The target was an oxidized purine nucleoside triphosphate hydrolase from the Terrabacteria group.

Target sequence: MKIMDVTNVLFIKNNKVLLGYKKRGFGKRKYNGFGGKLKIGETIEMAAVREAREEAGLIMKKYYKAGEIDFAESYPLRMHLYVCTEWDGEIIESDEMMPTWFKFDEVPLDEMWDDDRYWFHLAVGGQKFRASFVFENDDDISGTSTNNVVSYSIKLVDTLD

Starting minibinder: MVDEKLVKAFHRALKEEGGIDVSEEKVREAVEKYQKLLEEGEYSDELDAMYEAFEEIVKGSYARQFAILIILAQAEEEAQ

Computed backbone of the complex, before any changes:
């Protein structure tokens, strides 16, 4: 199974982080950073920049890769997390996302993917990390969708490639 | 009109890789919806349109749902 690469961008200014309330699609009604799947021929960085423009109206100027998160034991996906501290453009609401500012200690972790509670403070704190998460996996169609992390690992790193 | 090549690719992938035994006709209905969403919805990530179209077929935990969506995305890529 081929690993799918996706991007996620957190915009940070004045000790606040910009998240989007997802209005449709997979993960709707949750808050998340801005990003998505790479298009054919895109580098990871190109995808992050494009998604920021499409979902939030922002042109990234000063940013770095803060995390690389592997979900392969649950689904074949790798997330590339960016932190952006300087940008051009005006924040816009799109059909996909409603951008919302949060103070770091007021981030709505219960309305986000469950892995976020384990790494979010590292990202907004300027740390870089590699992580892996395993989610509860149940194909019982009688139950409600679950969002629970059942195991994880996180390692702080100096650089990310 | 509906892309029959994609219908067959998704039907096969759901059964063989996803373990989901649904009729080809049900897959055709979902593919038709998927194509309309992509044409009308201006999605930045096609996985979101795919989720919306296949919501009645793709069930279970979020991890299982995401795994199935990735299977479909890879089947689409191979069919192109």
């Amino acid at each position: 199974m081929k690993i799918m690469d996706v991007t996620n961008v957190l915009f940070i200014k004045n000790n606040k982080v910009l998240l989007g309330y997802k209005k449709r699609g997979f993960g709707k009604r949750k808050y998340n950073g801005f990003g998505g799947k790479l298009k054919i021929g895109e580098t990871i960085e190109m995808a992050a920049v494009r998604e920021a423009r499409e979902e939030a109206g922002l042109i990234m100027k000063k940013y770095y890769k803060a995390g690389e998160i592997d979900f392969a034991e649950s689904y074949p996906l790798r997330m590339h997390l960016y932190v952006c501290t300087e940008w051009d453009g005006e924040i816009i609401e799109s059909d996909e996302m409603m951008p919302t500012w949060f103070k770091f200690d007021e981030v709505p972790l219960d309305e986000m993917w469950d892995d976020d509670r384990y790494w979010f403070h590292l990202a907004v704190g300027g740390q870089k990390f590699r992580a892996s998460f395993v989610f509860e996996n149940d194909d019982d169609i009688s139950g409600t969708s679950t969002n629970n992390v059942v195991s994880y690992s996180i390692k702080l790193v100096d650089t990310l490639d | 009109m509906v892309d029959e090549k994609l219908v067959k690719a998704f039907h096969r992938a759901l059964k063989e890789e996803g373990g989901i035994d649904v009729s080809e006709e049900k897959v055709r209905e979902a593919v038709e919806k998927y194509q309309k969403l992509l044409e009308e919805g201006e999605y930045s990530d096609e996985l979101d349109a795919m989720y919306e179209a296949f919501e009645e077929i793709v069930k279970g935990s979020y991890a299982r749902q995401f795994a199935i969506l990735i299977i479909l995305a890879q089947a689409e890529e191979e069919a192109q």

All structures and binding outcomes described here were computed, and none was measured.

The first variant, Y43->V in a binder loop, left predicted affinity about the same. Valine rested against the target's R24 just as tyrosine had, suggesting that this contact did not require an aromatic ring. The starting sequence remained the working design.

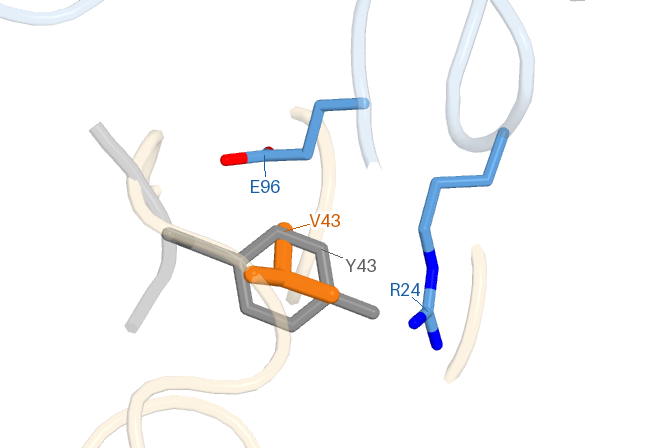
Y43->V, with the old side chain in gray, the new one in orange and target residues R24 and E96 in blue. Throughout, dashed lines are the polar contacts of just the one model drawn; the text follows the consensus of the predictions, so the two can differ.

F66->L, in the binder's fourth helix, was predicted to strengthen binding. Leucine touched the same hydrophobic target residues as phenylalanine: F26, Y75 and L77. The smaller, more flexible side chain may have fitted among them more comfortably, though the contacts alone did not explain the gain. This variant became the working design.

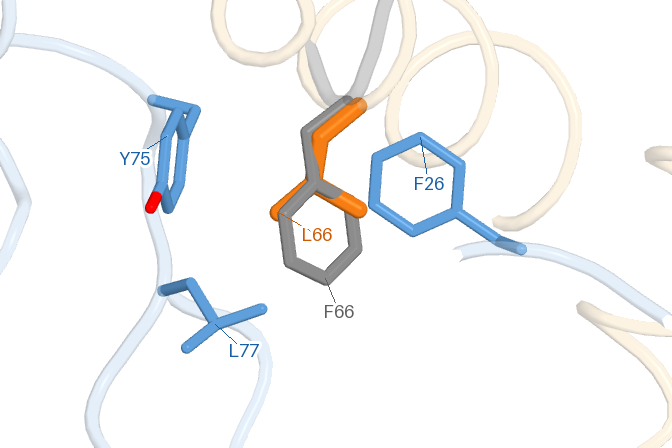
F66->L beside the target's F26, Y75 and L77.

Y62->I, near the start of that helix, came out behind in the prediction. Tyrosine had spanned the target's F26, K30, W113, S145 and N147, whereas isoleucine no longer reached K30 or N147. The neighboring binder residue S61 also lost its hold on the target's D138. A short, branched side chain probably covered too little of this broad surface.

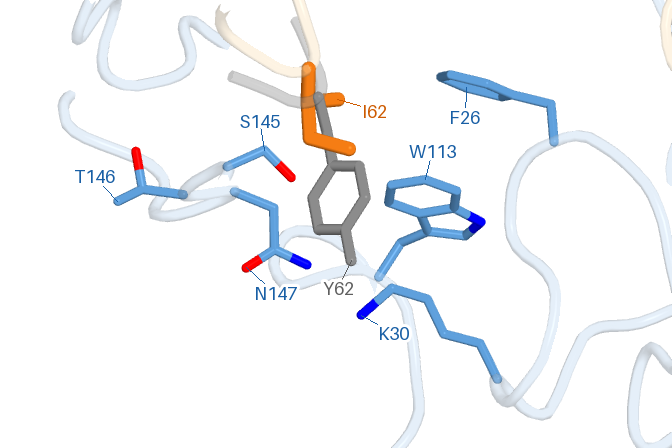
Y62->I among target residues F26, K30, W113, S145, T146 and N147.

Pairing E52->Y in the third helix with G60->L in the following loop sharply decreased predicted affinity. The binder's E52 had hydrogen-bonded to the backbone of the target's G25, while G60 had only grazed the target's D138 and S145. The variant could not be placed reliably on the target, so its contacts were unknown. Tyrosine may have crowded the interface, or leucine may have strained a turn suited to glycine.

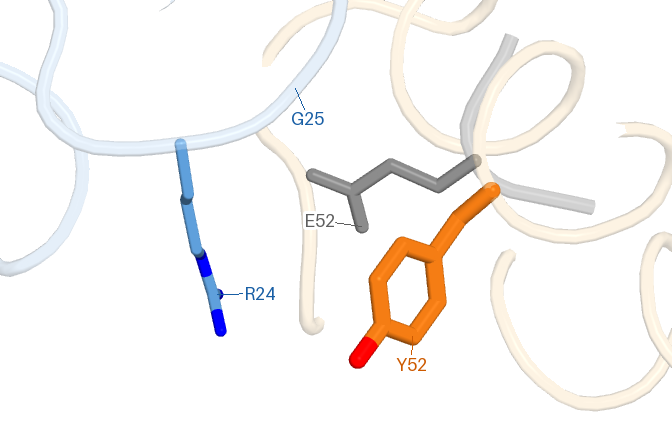
E52->Y near the target's R24 and G25.

Y62->K was disfavored by the calculation. Lysine still lay against the target's W113 and N147 but gave up tyrosine's contacts with F26, K30 and S145, and the binder's R64 lost a salt bridge to the target's D139. A positive charge near K30 may have hurt, but the explanation that also fitted isoleucine was the loss of a wide, flat ring.

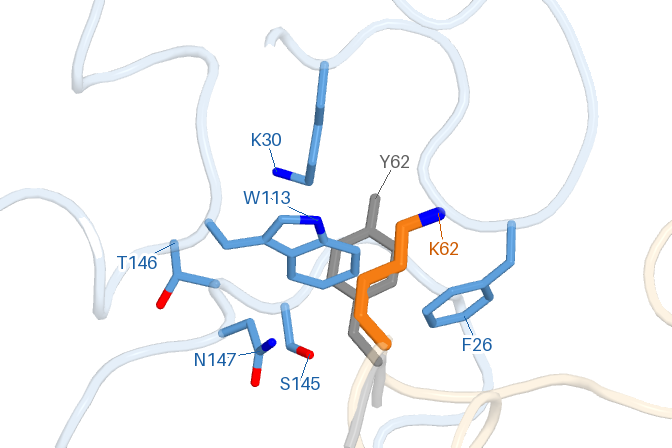
Y62->K with the target's F26, K30, W113 and S145 through N147.

Predicted affinity also decreased with S44->D, in the loop before the third helix. Serine had hydrogen-bonded to the target's E51 and E55 and touched E54. Aspartate lost those contacts and a backbone hydrogen bond to the target's R50, and it set a negative charge beside the target's E96. A serine hydroxyl can donate a hydrogen bond to glutamate, whereas aspartate was probably repelled by this acidic patch.

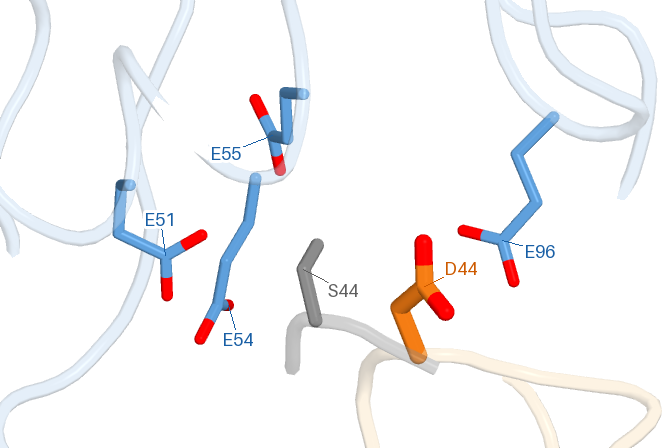
S44->D amid target glutamates E51, E54, E55 and E96.

Y51->D, in the third helix, was predicted to weaken binding greatly. Tyrosine had covered the target's G25 and F26, but aspartate reached only F26. Farther away, the binder's S44 lost contacts with the target's R50, E51 and E54. Glycine leaves its backbone open for a ring to lie against, and a short, charged side chain was likely a poor replacement there.

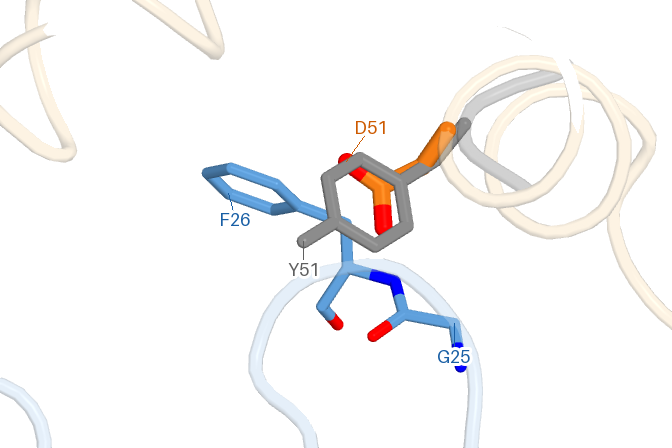
Y51->D opposite the target's G25 and F26.

The neutral counterpart, Y51->N, also came out far behind in the prediction. Asparagine likewise kept contact with the target's F26 and lost G25, and the binder's E52 let go of G25 as well. Since removing the charge did not rescue the position, the missing aromatic surface was the likelier cause in both variants.

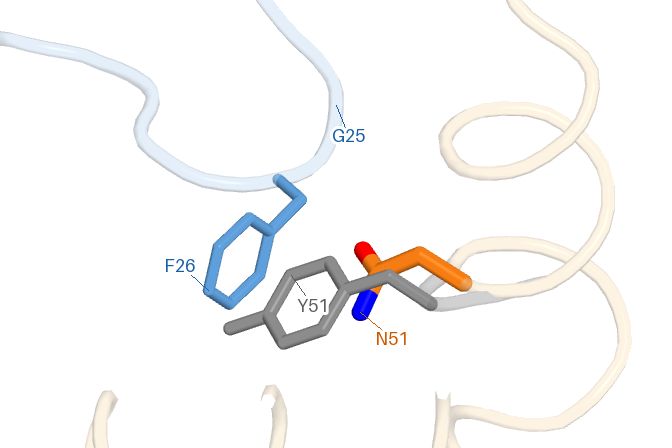
Y51->N alongside target residues G25 and F26.

The calculation strongly disfavored D48->L in the third helix combined with L69->V in the fourth. D48 had formed a salt bridge with the target's K22, touched G25 and hydrogen-bonded to the backbone of F26, while the binder's L69 had leaned on that same phenylalanine. No dependable binding arrangement emerged for the variant. Leucine could not supply aspartate's polar interactions, and valine had less reach than leucine, but the two effects could not be separated.

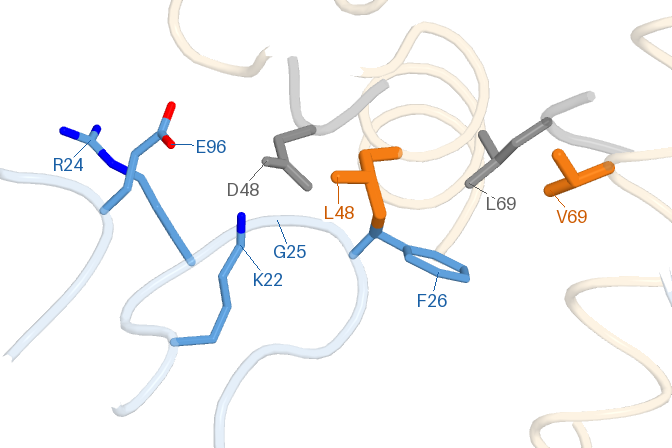
D48->L and L69->V with the target's K22, R24, G25, F26 and E96.

With Y43->H, predicted affinity decreased. Histidine kept tyrosine's contact with the target's R24 and added hydrogen bonds to R24 and E96, and the binder's E42 and E52 gained salt bridges to R24. However, the binder's S44 lost its interactions with the target's R50, E51 and E54. The new polar contacts apparently did not make up for disturbing that serine.

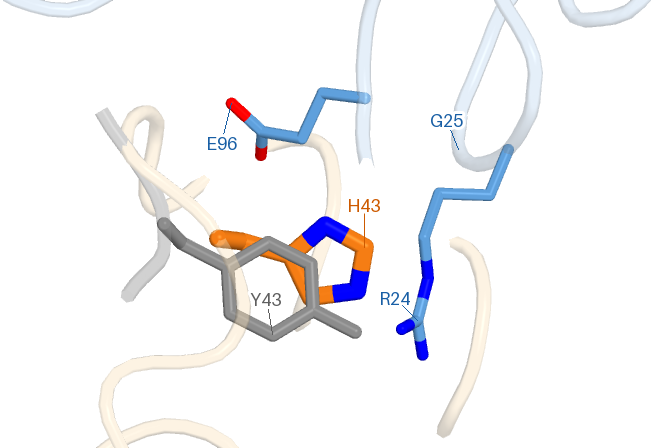
Y43->H near the target's R24, G25 and E96.

I70->V, in the fourth helix, was predicted to weaken binding. Isoleucine had nestled against the target's M4, Y75, P76 and L77, while valine kept only M4 and P76. The binder's L47 also lost contact with M4. Removing a single carbon seemed enough to leave this hydrophobic patch underfilled.

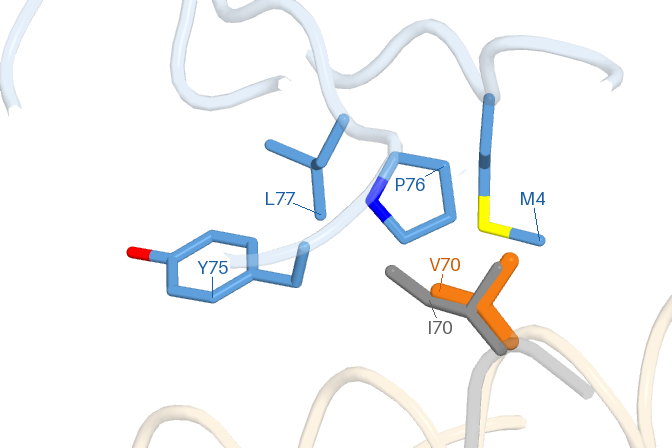
I70->V beside target residues M4, Y75, P76 and L77.

Q65->R together with I70->L, both in the fourth helix, came out behind in the prediction. Glutamine had only brushed the target's F26 and S145, and arginine lay against Y75 instead. Leucine made no lasting contact with the patch that isoleucine had filled. The whole binder shifted, bringing its L47 and R64 onto the target's F26 and pulling its S44 away from the target's R50, E51 and E54. Either substitution could have driven the movement.

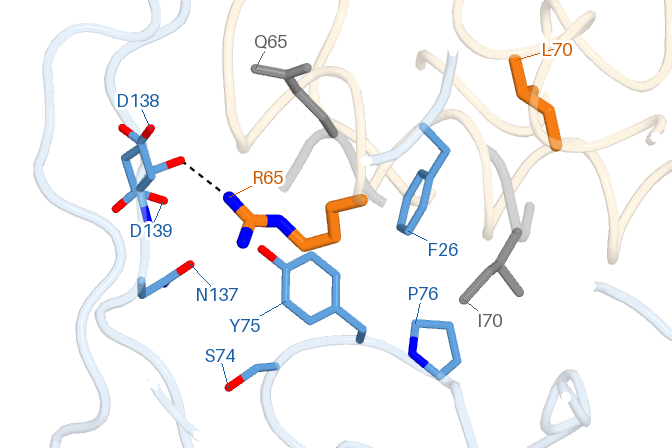
Q65->R and I70->L with the target's F26, S74 through P76 and N137 through D139.

Predicted affinity fell steeply when D48->Q was combined with the loop substitution S61->Y. The binder's D48 had paired with the target's K22, and its S61 had hydrogen-bonded to the target's N137 and the backbone of D138. The variant's position on the target was too uncertain to assign new contacts. Both variants that removed the charge at position 48 fared this way, hinting that the salt bridge mattered, but each carried another substitution, here a bulky ring in place of a small serine.

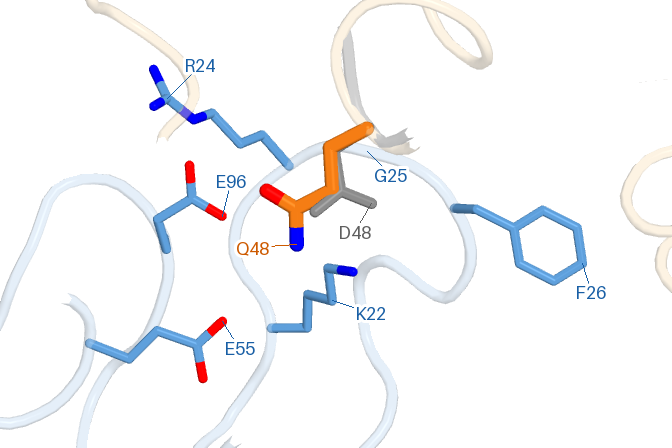
D48->Q, with the variant overlaid on the working design's pose, near target residues K22, R24, G25, F26, E55 and E96.

The adjacent substitutions Y62->W and A63->E were heavily disfavored by the calculation. Tryptophan kept the target's F26, W113 and N147 but traded K30 and S145 for Y75 and F135. Alanine had sat against the target's Y75, whereas glutamate merely skimmed the stretch from F135 to D138. The larger ring may have fitted poorly, or the new charge may have been repelled by the target's E136 and D138.

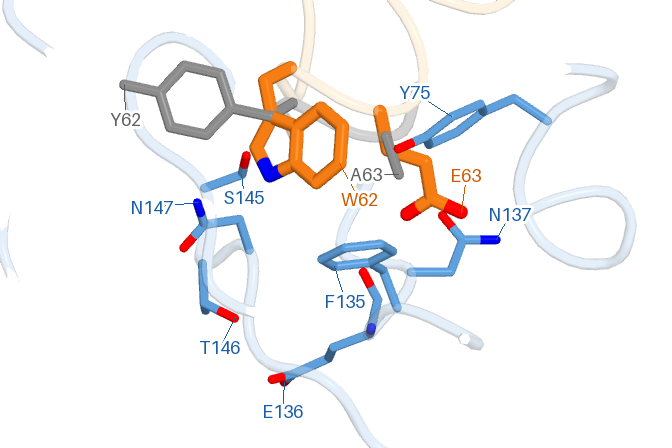
Y62->W and A63->E among the target's Y75, F135 through N137 and S145 through N147.

E52->D in the third helix, paired with Q74->Y in the fourth, increased predicted affinity. Aspartate preserved the hydrogen bond to the backbone of the target's G25, although it no longer pressed against that residue. Tyrosine retained glutamine's contacts with the target's M1 and K2, including the hydrogen bond to the K2 backbone, and also lay against M4 and hydrogen-bonded to its backbone. Elsewhere, the binder's Y62 and Q65 gained hydrogen bonds to the target's T146 and S145, while its S61 lost contact with the target's D138. The longer grip on the target's N-terminal segment was a plausible source of the gain, but neither substitution was tested alone. Both were carried into the working design.

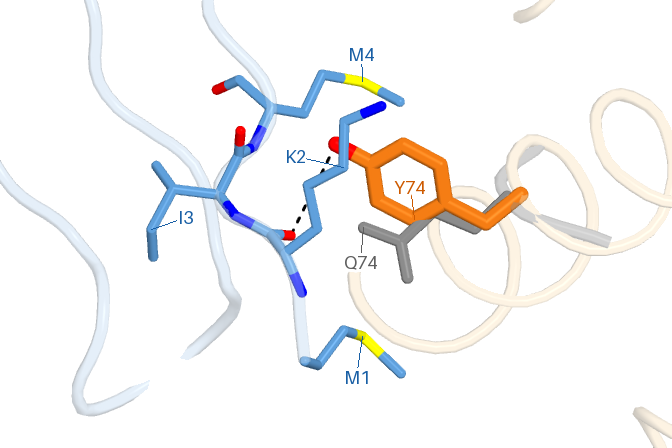
Q74->Y along the target's M1, K2, I3 and M4.

That variant, carrying E52->D, F66->L and Q74->Y, was the best overall. It came out ahead of the starting design in the prediction, and its interface was modelled with confidence.

Final design: MVDEKLVKAFHRALKEEGGIDVSEEKVREAVEKYQKLLEEGEYSDELDAMYDAFEEIVKGSYARQLAILIILAYAEEEAQ

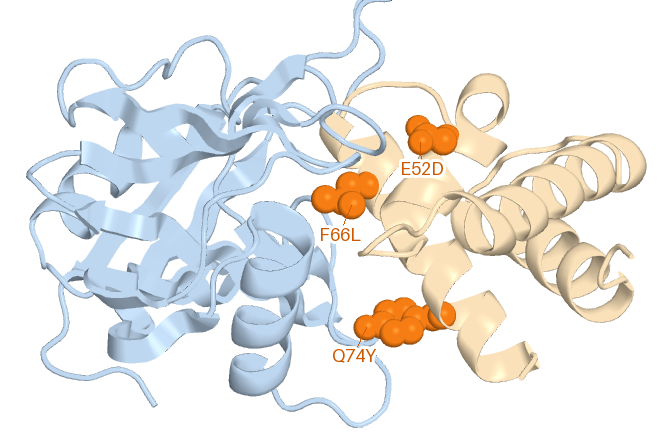
The whole final complex, with the target in pale blue, the binder in pale orange and the side chains that differ from the start as orange spheres.

Against this target, the predictions favored a binder that surrounded the target's G25 and F26 and filled the adjoining hydrophobic patch of M4, Y75, P76 and L77. On the binder, that meant tyrosines at 51 and 62, leucine over phenylalanine at 66, and isoleucine at 70. Tyrosine at 74, reaching along the target's N-terminus, was favored in combination with aspartate at 52. The preferred polar contacts came from a small hydrogen-bond donor at 44, facing the target's glutamates, and probably an aspartate at 48, facing its K22.

The calculation disfavored the nonaromatic replacements tried at binder positions 51 and 62, a shorter side chain at 70 and a negative charge at 44. Position 43 tolerated valine but not histidine, despite histidine's extra hydrogen bonds. Bulky residues at loop positions 60 and 61 and an acid at 63 also looked risky in the predictions, although that evidence came only from paired substitutions.